The target was YtfP, a gamma-glutamylcyclotransferase family protein from Gammaproteobacteria. Its binding site, formed mostly by loops, was addressed with a 79-residue minibinder.

Target sequence: MTEDYLFVYGTLRKDNARHDLLHRYCEFIALGRLQGSLYQVSHYPGVILSDDSRQQVIGEVYRINNKELLLAQLDDYEECSASFCEPHEYVRSRHNITLADGGQLNAWVYLYNRPTTGLKLIPSGDYLNP

Starting binder sequence: RNYTVKYGKRRKRLYVRAKDDTYSIIYDFKKNILTIYPRSKEMPDEEAMKKVNEVMRDLGLKLKPEQIIIDKSYADKFQ

Computed backbone of the complex, before any changes:
């Protein structure tokens, strides 16, 4: 049985505006890191992958209990399901996450899909501790 | 109408998809910016603006030229 994980780094994190979308379908595993750059897009953040290992994004890793229902709701929340016209501002794909204990797993991530020109980098990589 | 419209509540945007798949338009209520995304770089800017003007008229949007963007950078990435 293949396990599915979700990495969240912004408004879906614990005690944030829409964390409620996760509580029925997910189980918290650990804090984790994704190699990437975190930007303040608007009142929400976005991540671009980076080849620079010094750039790390802090987030929360969840085990998904009901993949189809969760991802459908999250795709709508991120306005990247099929009912929203392209280009989508965020795209979902799986990426390697380093857990706080040093373990690694692949998790679903919503990556920013627009130019970052003019966006403010969040140097800490942590939306909750900019 | 030759397009469909969907409202995205989280980001406060209108998403307009041409039924013939020749363009999309995204209007951002917070920034008050409308961007048209032609499917092909070959669509002339004048044709793109005709589509924009039709959509603005139909939806009651009144925007200045600096609030309208033609973005062909995603052209040829659509299927």
């Amino acid at each position: 049985m293949t396990e599915d994980y979700l990495f969240v780094y912004g408004t879906l994190r614990k005690d944030n505006a829409r964390h409620d979308l996760l509580h029925r379908y997910c189980e918290f595993i650990a804090l984790g890191r994704l190699q990437g750059s975190l930007y303040q897009v608007s009142h929400y953040p976005g991540v671009i992958l980076s080849d620079d290992s010094r750039q790390q994004v802090i987030g929360e890793v969840y085990r998904i209990n009901n993949k189809e229902l969760l991802l459908a709701q999250l795709d709508d929340y991120e306005e990247c399901s099929a009912s929203f016209c392209e280009p989508h501002e965020y795209v979902r794909s799986r990426h390697n996450i380093t857990l706080a204990d040093g373990g690694q797993l692949n998790a679903w991530v919503y990556l920013y899909n627009r130019p970052t020109t003019g966006l403010k980098l969040i140097p800490s990589g942590d939306y909750l501790n900019p | 109408r030759n397009y469909t419209v969907k409202y995205g509540k989280r980001r406060k945007r209108l998403y307009v998809r041409a039924k013939d798949d020749t363009y999309s338009i995204i209007y951002d209520f917070k920034k008050n910016i409308l961007t048209i995304y032609p499917r092909s770089k070959e669509m002339p800017d004048e044709e793109a603006m005709k589509k924009v003007n039709e959509v603005m008229r139909d939806l009651g949007l009144k925007l200045k030229p600096e609030q309208i963007i033609i973005d062909k950078s995603y052209a040829d990435k659509f299927q």

The site centred on target residues Y77 to Y90, flanked by T11, V41 to Y44, and R114. The binder presented a basic loop to target E78 and E79, and the face of its β-sheet to target F84 through P87. All structures were computed, and the effect of each substitution was inferred from the predicted interface rather than measured. Every candidate was built on, and compared with, the best design so far.

The first candidate carried L59F, in the binder's helix, where the leucine had no consistent contact with the target. Predicted binding was essentially unchanged. The phenylalanine also stayed clear of the interface, and the starting design was retained.

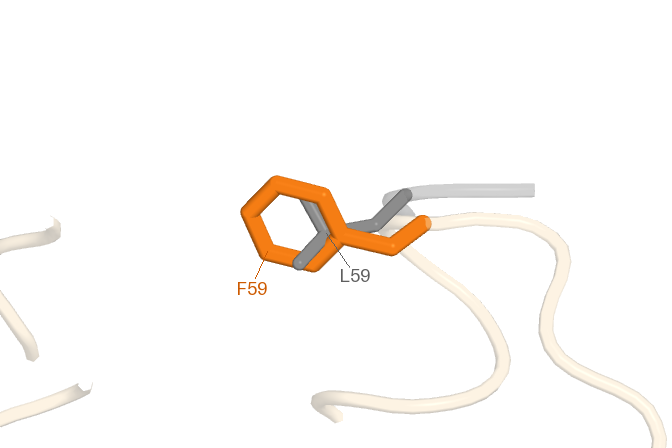
Close-up of L59F, with no target residue near enough to draw; in the close-ups, old side chains are gray, new ones orange and target residues blue. Dashes in these pictures mark polar contacts in a single prediction; the text follows the consensus of the predictions, so the two can differ.

R17V replaced an arginine in the binder's second strand that hydrogen-bonded to the backbone of target A82 and F84 and rested against C85. This candidate ranked far lower, and no reliable binding arrangement was obtained. Valine is short and has no side-chain donor, so the loss of those backbone bonds was a plausible cause.

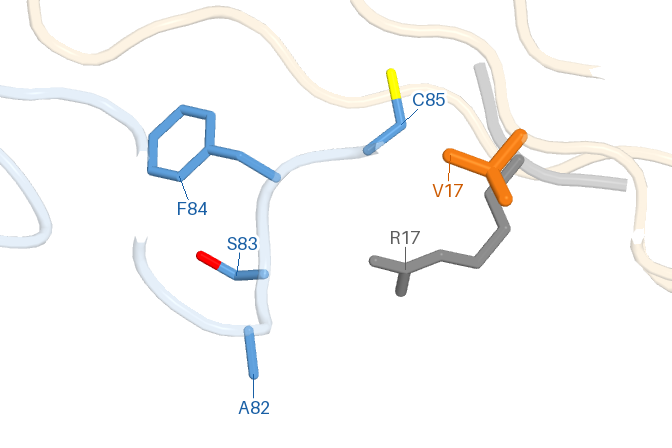
R17V beside target A82, S83, F84 and C85.

In K12M/K30R, binder K12 in the second strand had no lasting target contact, while K30 in a loop hydrogen-bonded to target H43. Predicted binding was reduced. M12 remained out of contact, and R30 lay against H43 without the hydrogen bond. The pair alone did not show which substitution was responsible.

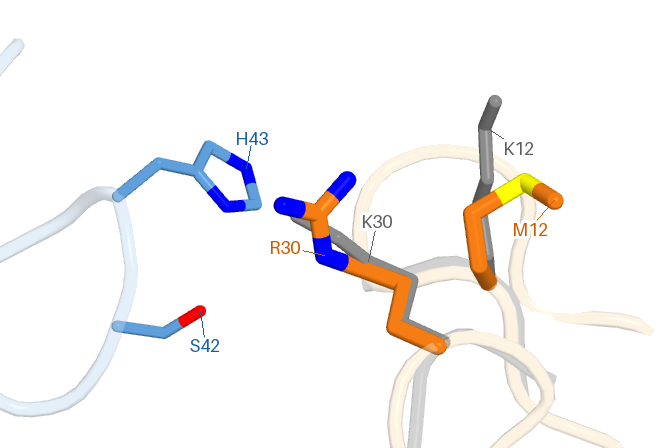
K12M/K30R, with target S42 and H43.

V16Q/Y37I altered binder V16, which only grazed target C85, and Y37 in the fourth strand, which sat against target P87 and hydrogen-bonded to R114. The candidate scored far below the starting design and had no dependable placement on the target. Aromatic rings pack well on proline, so removing the tyrosine may have mattered, although a polar glutamine could also have unsettled the second strand.

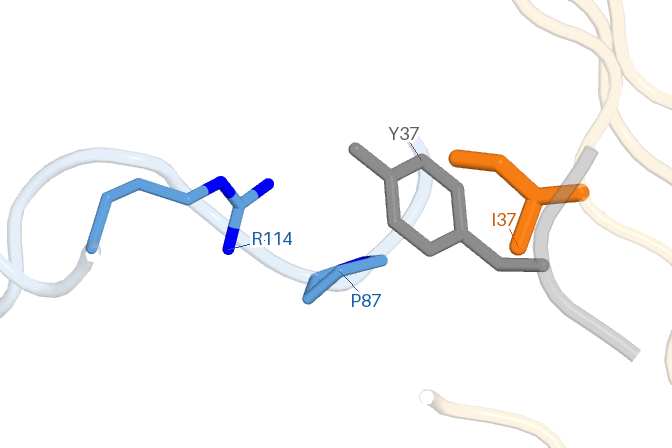
Y37I near target P87 and R114.

S24F/T35E changed neighbouring strands of the binder. S24 touched target C85 and hydrogen-bonded to the backbone of E86, whereas T35 made no persistent contact. The pair ranked lower. F24 lay against C85 and E86 but could not make the serine's hydrogen bond, and E35 formed a salt bridge with target R114. Nearby, binder R17 lost its bond to target F84 and binder I26 left C85, suggesting crowding by the new ring.

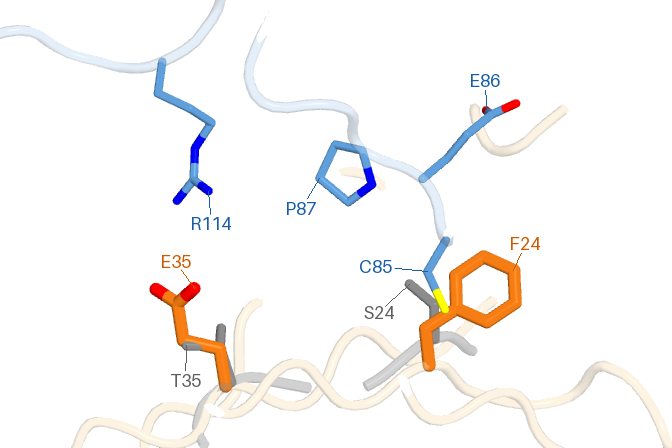
S24F/T35E, with target C85, E86, P87 and R114.

K30N/E42K replaced two binder loop residues, the lysine bonded to target H43 and a glutamate with no regular target contact. The ranking hardly moved, and the starting design stayed in place. Neither new residue engaged the target, which suggested that the bond to H43 was dispensable.

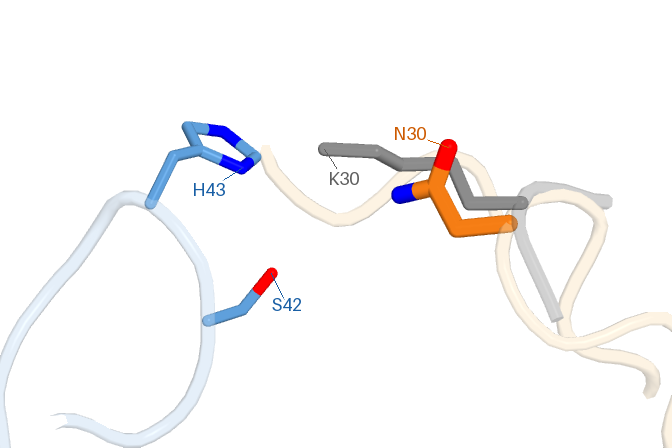
K30N near target S42 and H43.

R13P/I25H affected the binder's second and third strands. R13 hydrogen-bonded to target Y44 and formed a salt bridge with E89, and I25 brushed C85. Predicted binding was greatly reduced, leaving no trustworthy model of the complex. Proline lacks the backbone NH used in strand pairing, and histidine is more polar than isoleucine, so either could have disturbed the sheet.

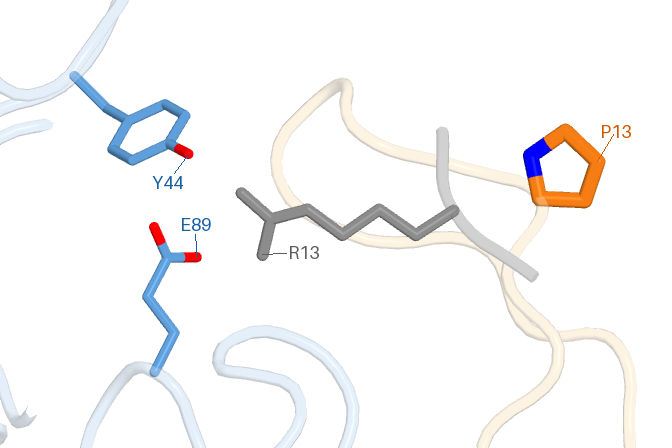
R13P beside target Y44 and E89.

T35E was then tested alone, again replacing the fourth-strand threonine that had no stable contact with the target. Predicted binding was improved, and this became the best design so far. E35 paired with target R114, binder Y74 gained a hydrogen bond to that arginine, and binder R10 gained a backbone bond to target H43. Complementing the positive charge of R114 probably explained the gain, which also implicated S24F in the earlier pair.

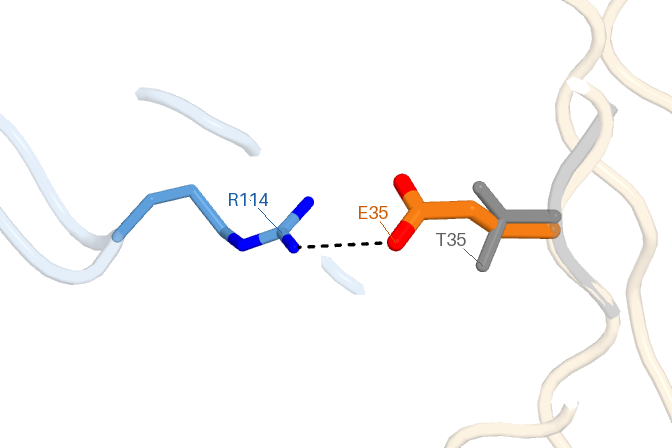
T35E and target R114.

K12M was introduced into the T35E design, where the second-strand lysine still had no consistent target partner. The candidate ranked far lower, and its position on the target was uncertain. The contacts did not explain this result; the lysine may have supported the binder's local structure or contributed positive charge near an acidic surface.

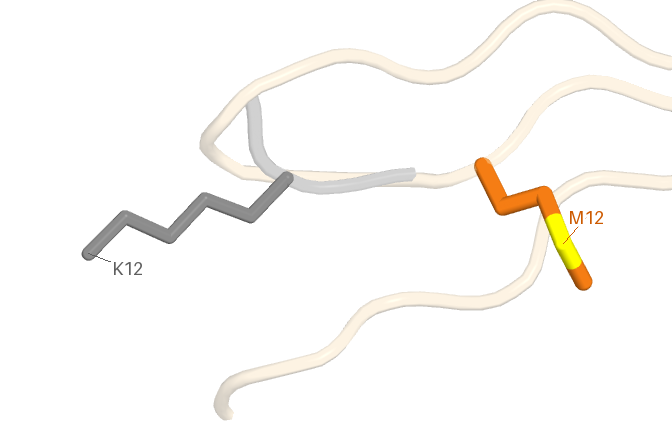
K12M laid onto the earlier design's pose, with no target residue close enough to draw.

In K30N/Y37R, binder K30 had been hydrogen-bonded to target S42 and H43, and binder Y37 had contacted target P87 and R114. The result scored far below the best design so far. N30 scarcely reached its former partners. R37 still touched P87 and bonded to the E86 backbone, but placed a positive charge beside R114, while binder S24 lost its own bond to E86. Because K30N had been tolerated in another pair, loss of the ring and charge repulsion at position 37 were the likelier causes.

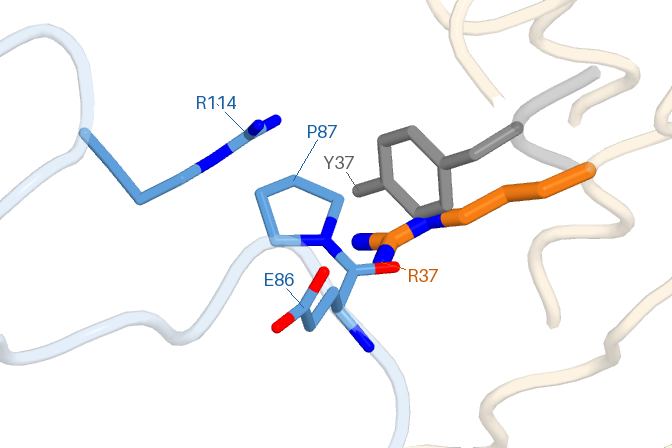
Y37R among target E86, P87 and R114.

V16I/R17Y changed adjacent second-strand residues of the binder, the valine at the edge of target C85 and the arginine bonded to the backbone of A82 and F84. Predicted binding was reduced. I16 remained peripheral, and Y17 kept contact with C85 but made neither backbone bond. The substitutions were not separated, but together with R17V this suggested a need for arginine's reach and hydrogen-bond donors.

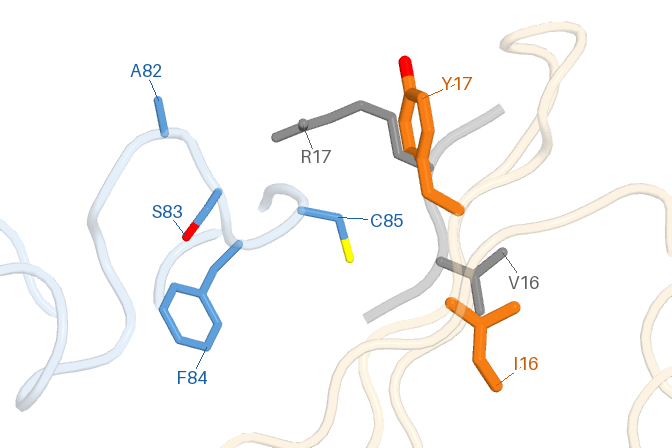
V16I/R17Y, with target A82, S83, F84 and C85.

K30E reversed the charge of the binder loop residue bonded to target S42 and H43. The candidate ranked about level with the T35E design, which was retained. E30 hydrogen-bonded to S42 only, so a positive charge appeared unnecessary here.

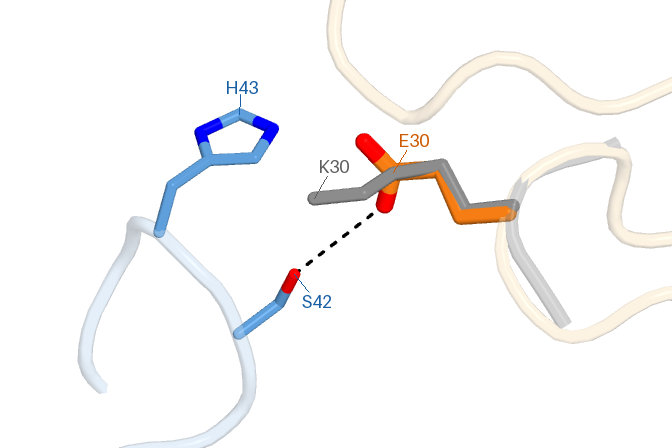
K30E beside target S42 and H43.

K30R kept the charge of the same lysine but put a larger group beside its partners, target S42 and H43. Predicted binding was effectively unchanged, and the substitution was not adopted. R30 rested on H43 without either hydrogen bond. This tolerance pointed to K12M as the probable liability in K12M/K30R.

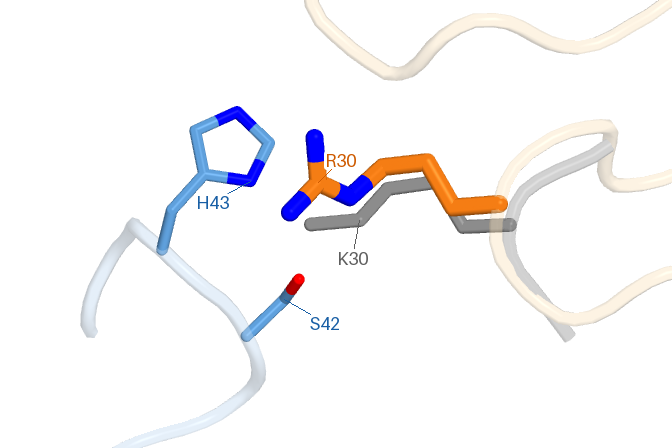
K30R beside target S42 and H43.

R13H shortened the binder's second-strand residue that bonded to target Y44 and paired with E89. It scored above the T35E design and was carried forward. H13 made only glancing contact with target Y44, E79 and E89, and binder R11 also lost its salt bridge to E89. However, binder R10 now rested against target T11, binder K12 against target H43, and binder K31 bonded to the target V41 backbone. The smaller side chain may have let the neighbouring loops settle closer, without the backbone restriction of proline.

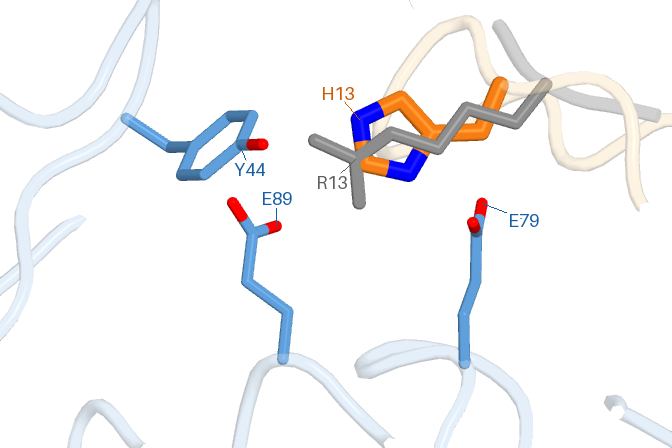
R13H near target Y44, E79 and E89.

R10K/Y74L changed two binder loops. R10 hydrogen-bonded to target T11 and Y77, made backbone bonds to H43 and E79, and lay against Y44; Y74 contacted target P87 and bonded to R114 and the N113 backbone. The pair ranked higher and became the best design so far. K10 kept the T11 and backbone bonds, still touched Y77, and formed a salt bridge with E78. L74 retained only the packing on P87. Either the charge pairing or a more compact nonpolar contact could have helped, as neither substitution was tested alone.

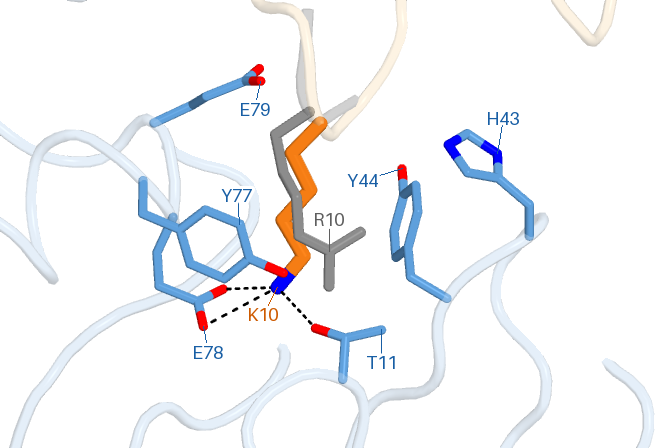
R10K among target T11, H43, Y44, Y77, E78 and E79.

R11H replaced a binder loop arginine that lay among target Y44, E78, E79 and Y90, with a salt bridge to E78 and a backbone bond to E79. Predicted binding stayed much the same, and the arginine was kept. H11 lost the salt bridge but preserved the backbone bond and the packing on both tyrosines, and added a hydrogen bond to E79. These contacts may have offset the missing charge.

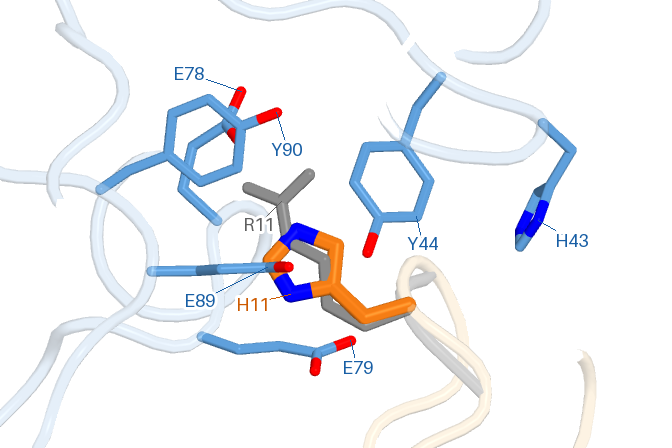
R11H among target Y44, E78, E79, E89 and Y90.

K10W put a large aromatic in place of the binder loop lysine that bonded to target T11, H43 and E79 and paired with E78. The candidate scored below the best design so far. W10 packed against target T11, H43, Y44 and Y77 but had no salt bridge, and binder residues 9, 10 and 11 all lost their backbone bonds to target E79. The bulky ring probably shifted the loop, at a cost that extra packing did not repay.

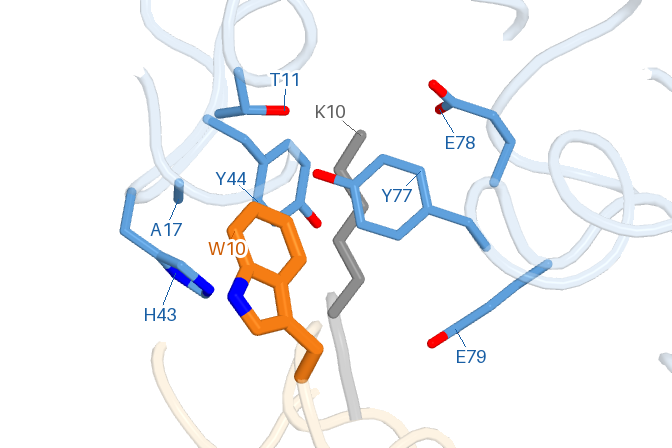
K10W among target T11, H43, Y44, Y77, E78 and E79.

The best design overall carried R10K/R13H/T35E/Y74L. It ranked far higher than the starting design, and its interface was predicted with confidence.

Final binder sequence: RNYTVKYGKKRKHLYVRAKDDTYSIIYDFKKNILEIYPRSKEMPDEEAMKKVNEVMRDLGLKLKPEQIIIDKSLADKFQ

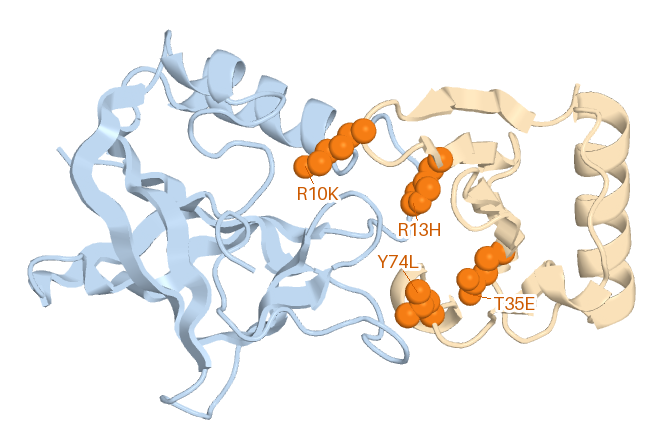
The final complex, with the target in pale blue, the binder in pale orange and side chains that differ from the start as orange spheres.

Overall, the predictions favored a binder loop at positions 9 to 11 whose backbone hydrogen-bonded to target E79. Lysine at position 10 complemented target E78, and either arginine or histidine at 11 packed against target Y44 and Y90. Histidine was preferred to arginine at 13, despite giving up a salt bridge, and lysine was worth keeping at 12.

Along the binder's sheet, the predictions favored arginine at 17 and a small hydrogen-bonding residue at 24 to engage the target backbone from A82 to E86. Binder Y15 also contacted target E79, F84 and C85, but was never varied. Target P87 was covered by ring or nonpolar side chains at binder positions 26, 37, 74 and 78, with tyrosine apparently preferred at 37. Target R114 was best met by an acid, supplied by binder E35 and accompanied in the final model by D71.

Binder position 30 accepted varied polar residues, and positions 42 and 59 appeared indifferent to the changes tried. The predictions argued against tryptophan at 10, methionine at 12 and valine at 17. Less directly, since these were tested only in pairs, they disfavored proline within the second strand, aromatic rings at 17 or 24, and replacing the tyrosine at 37, particularly with a positive charge beside target R114.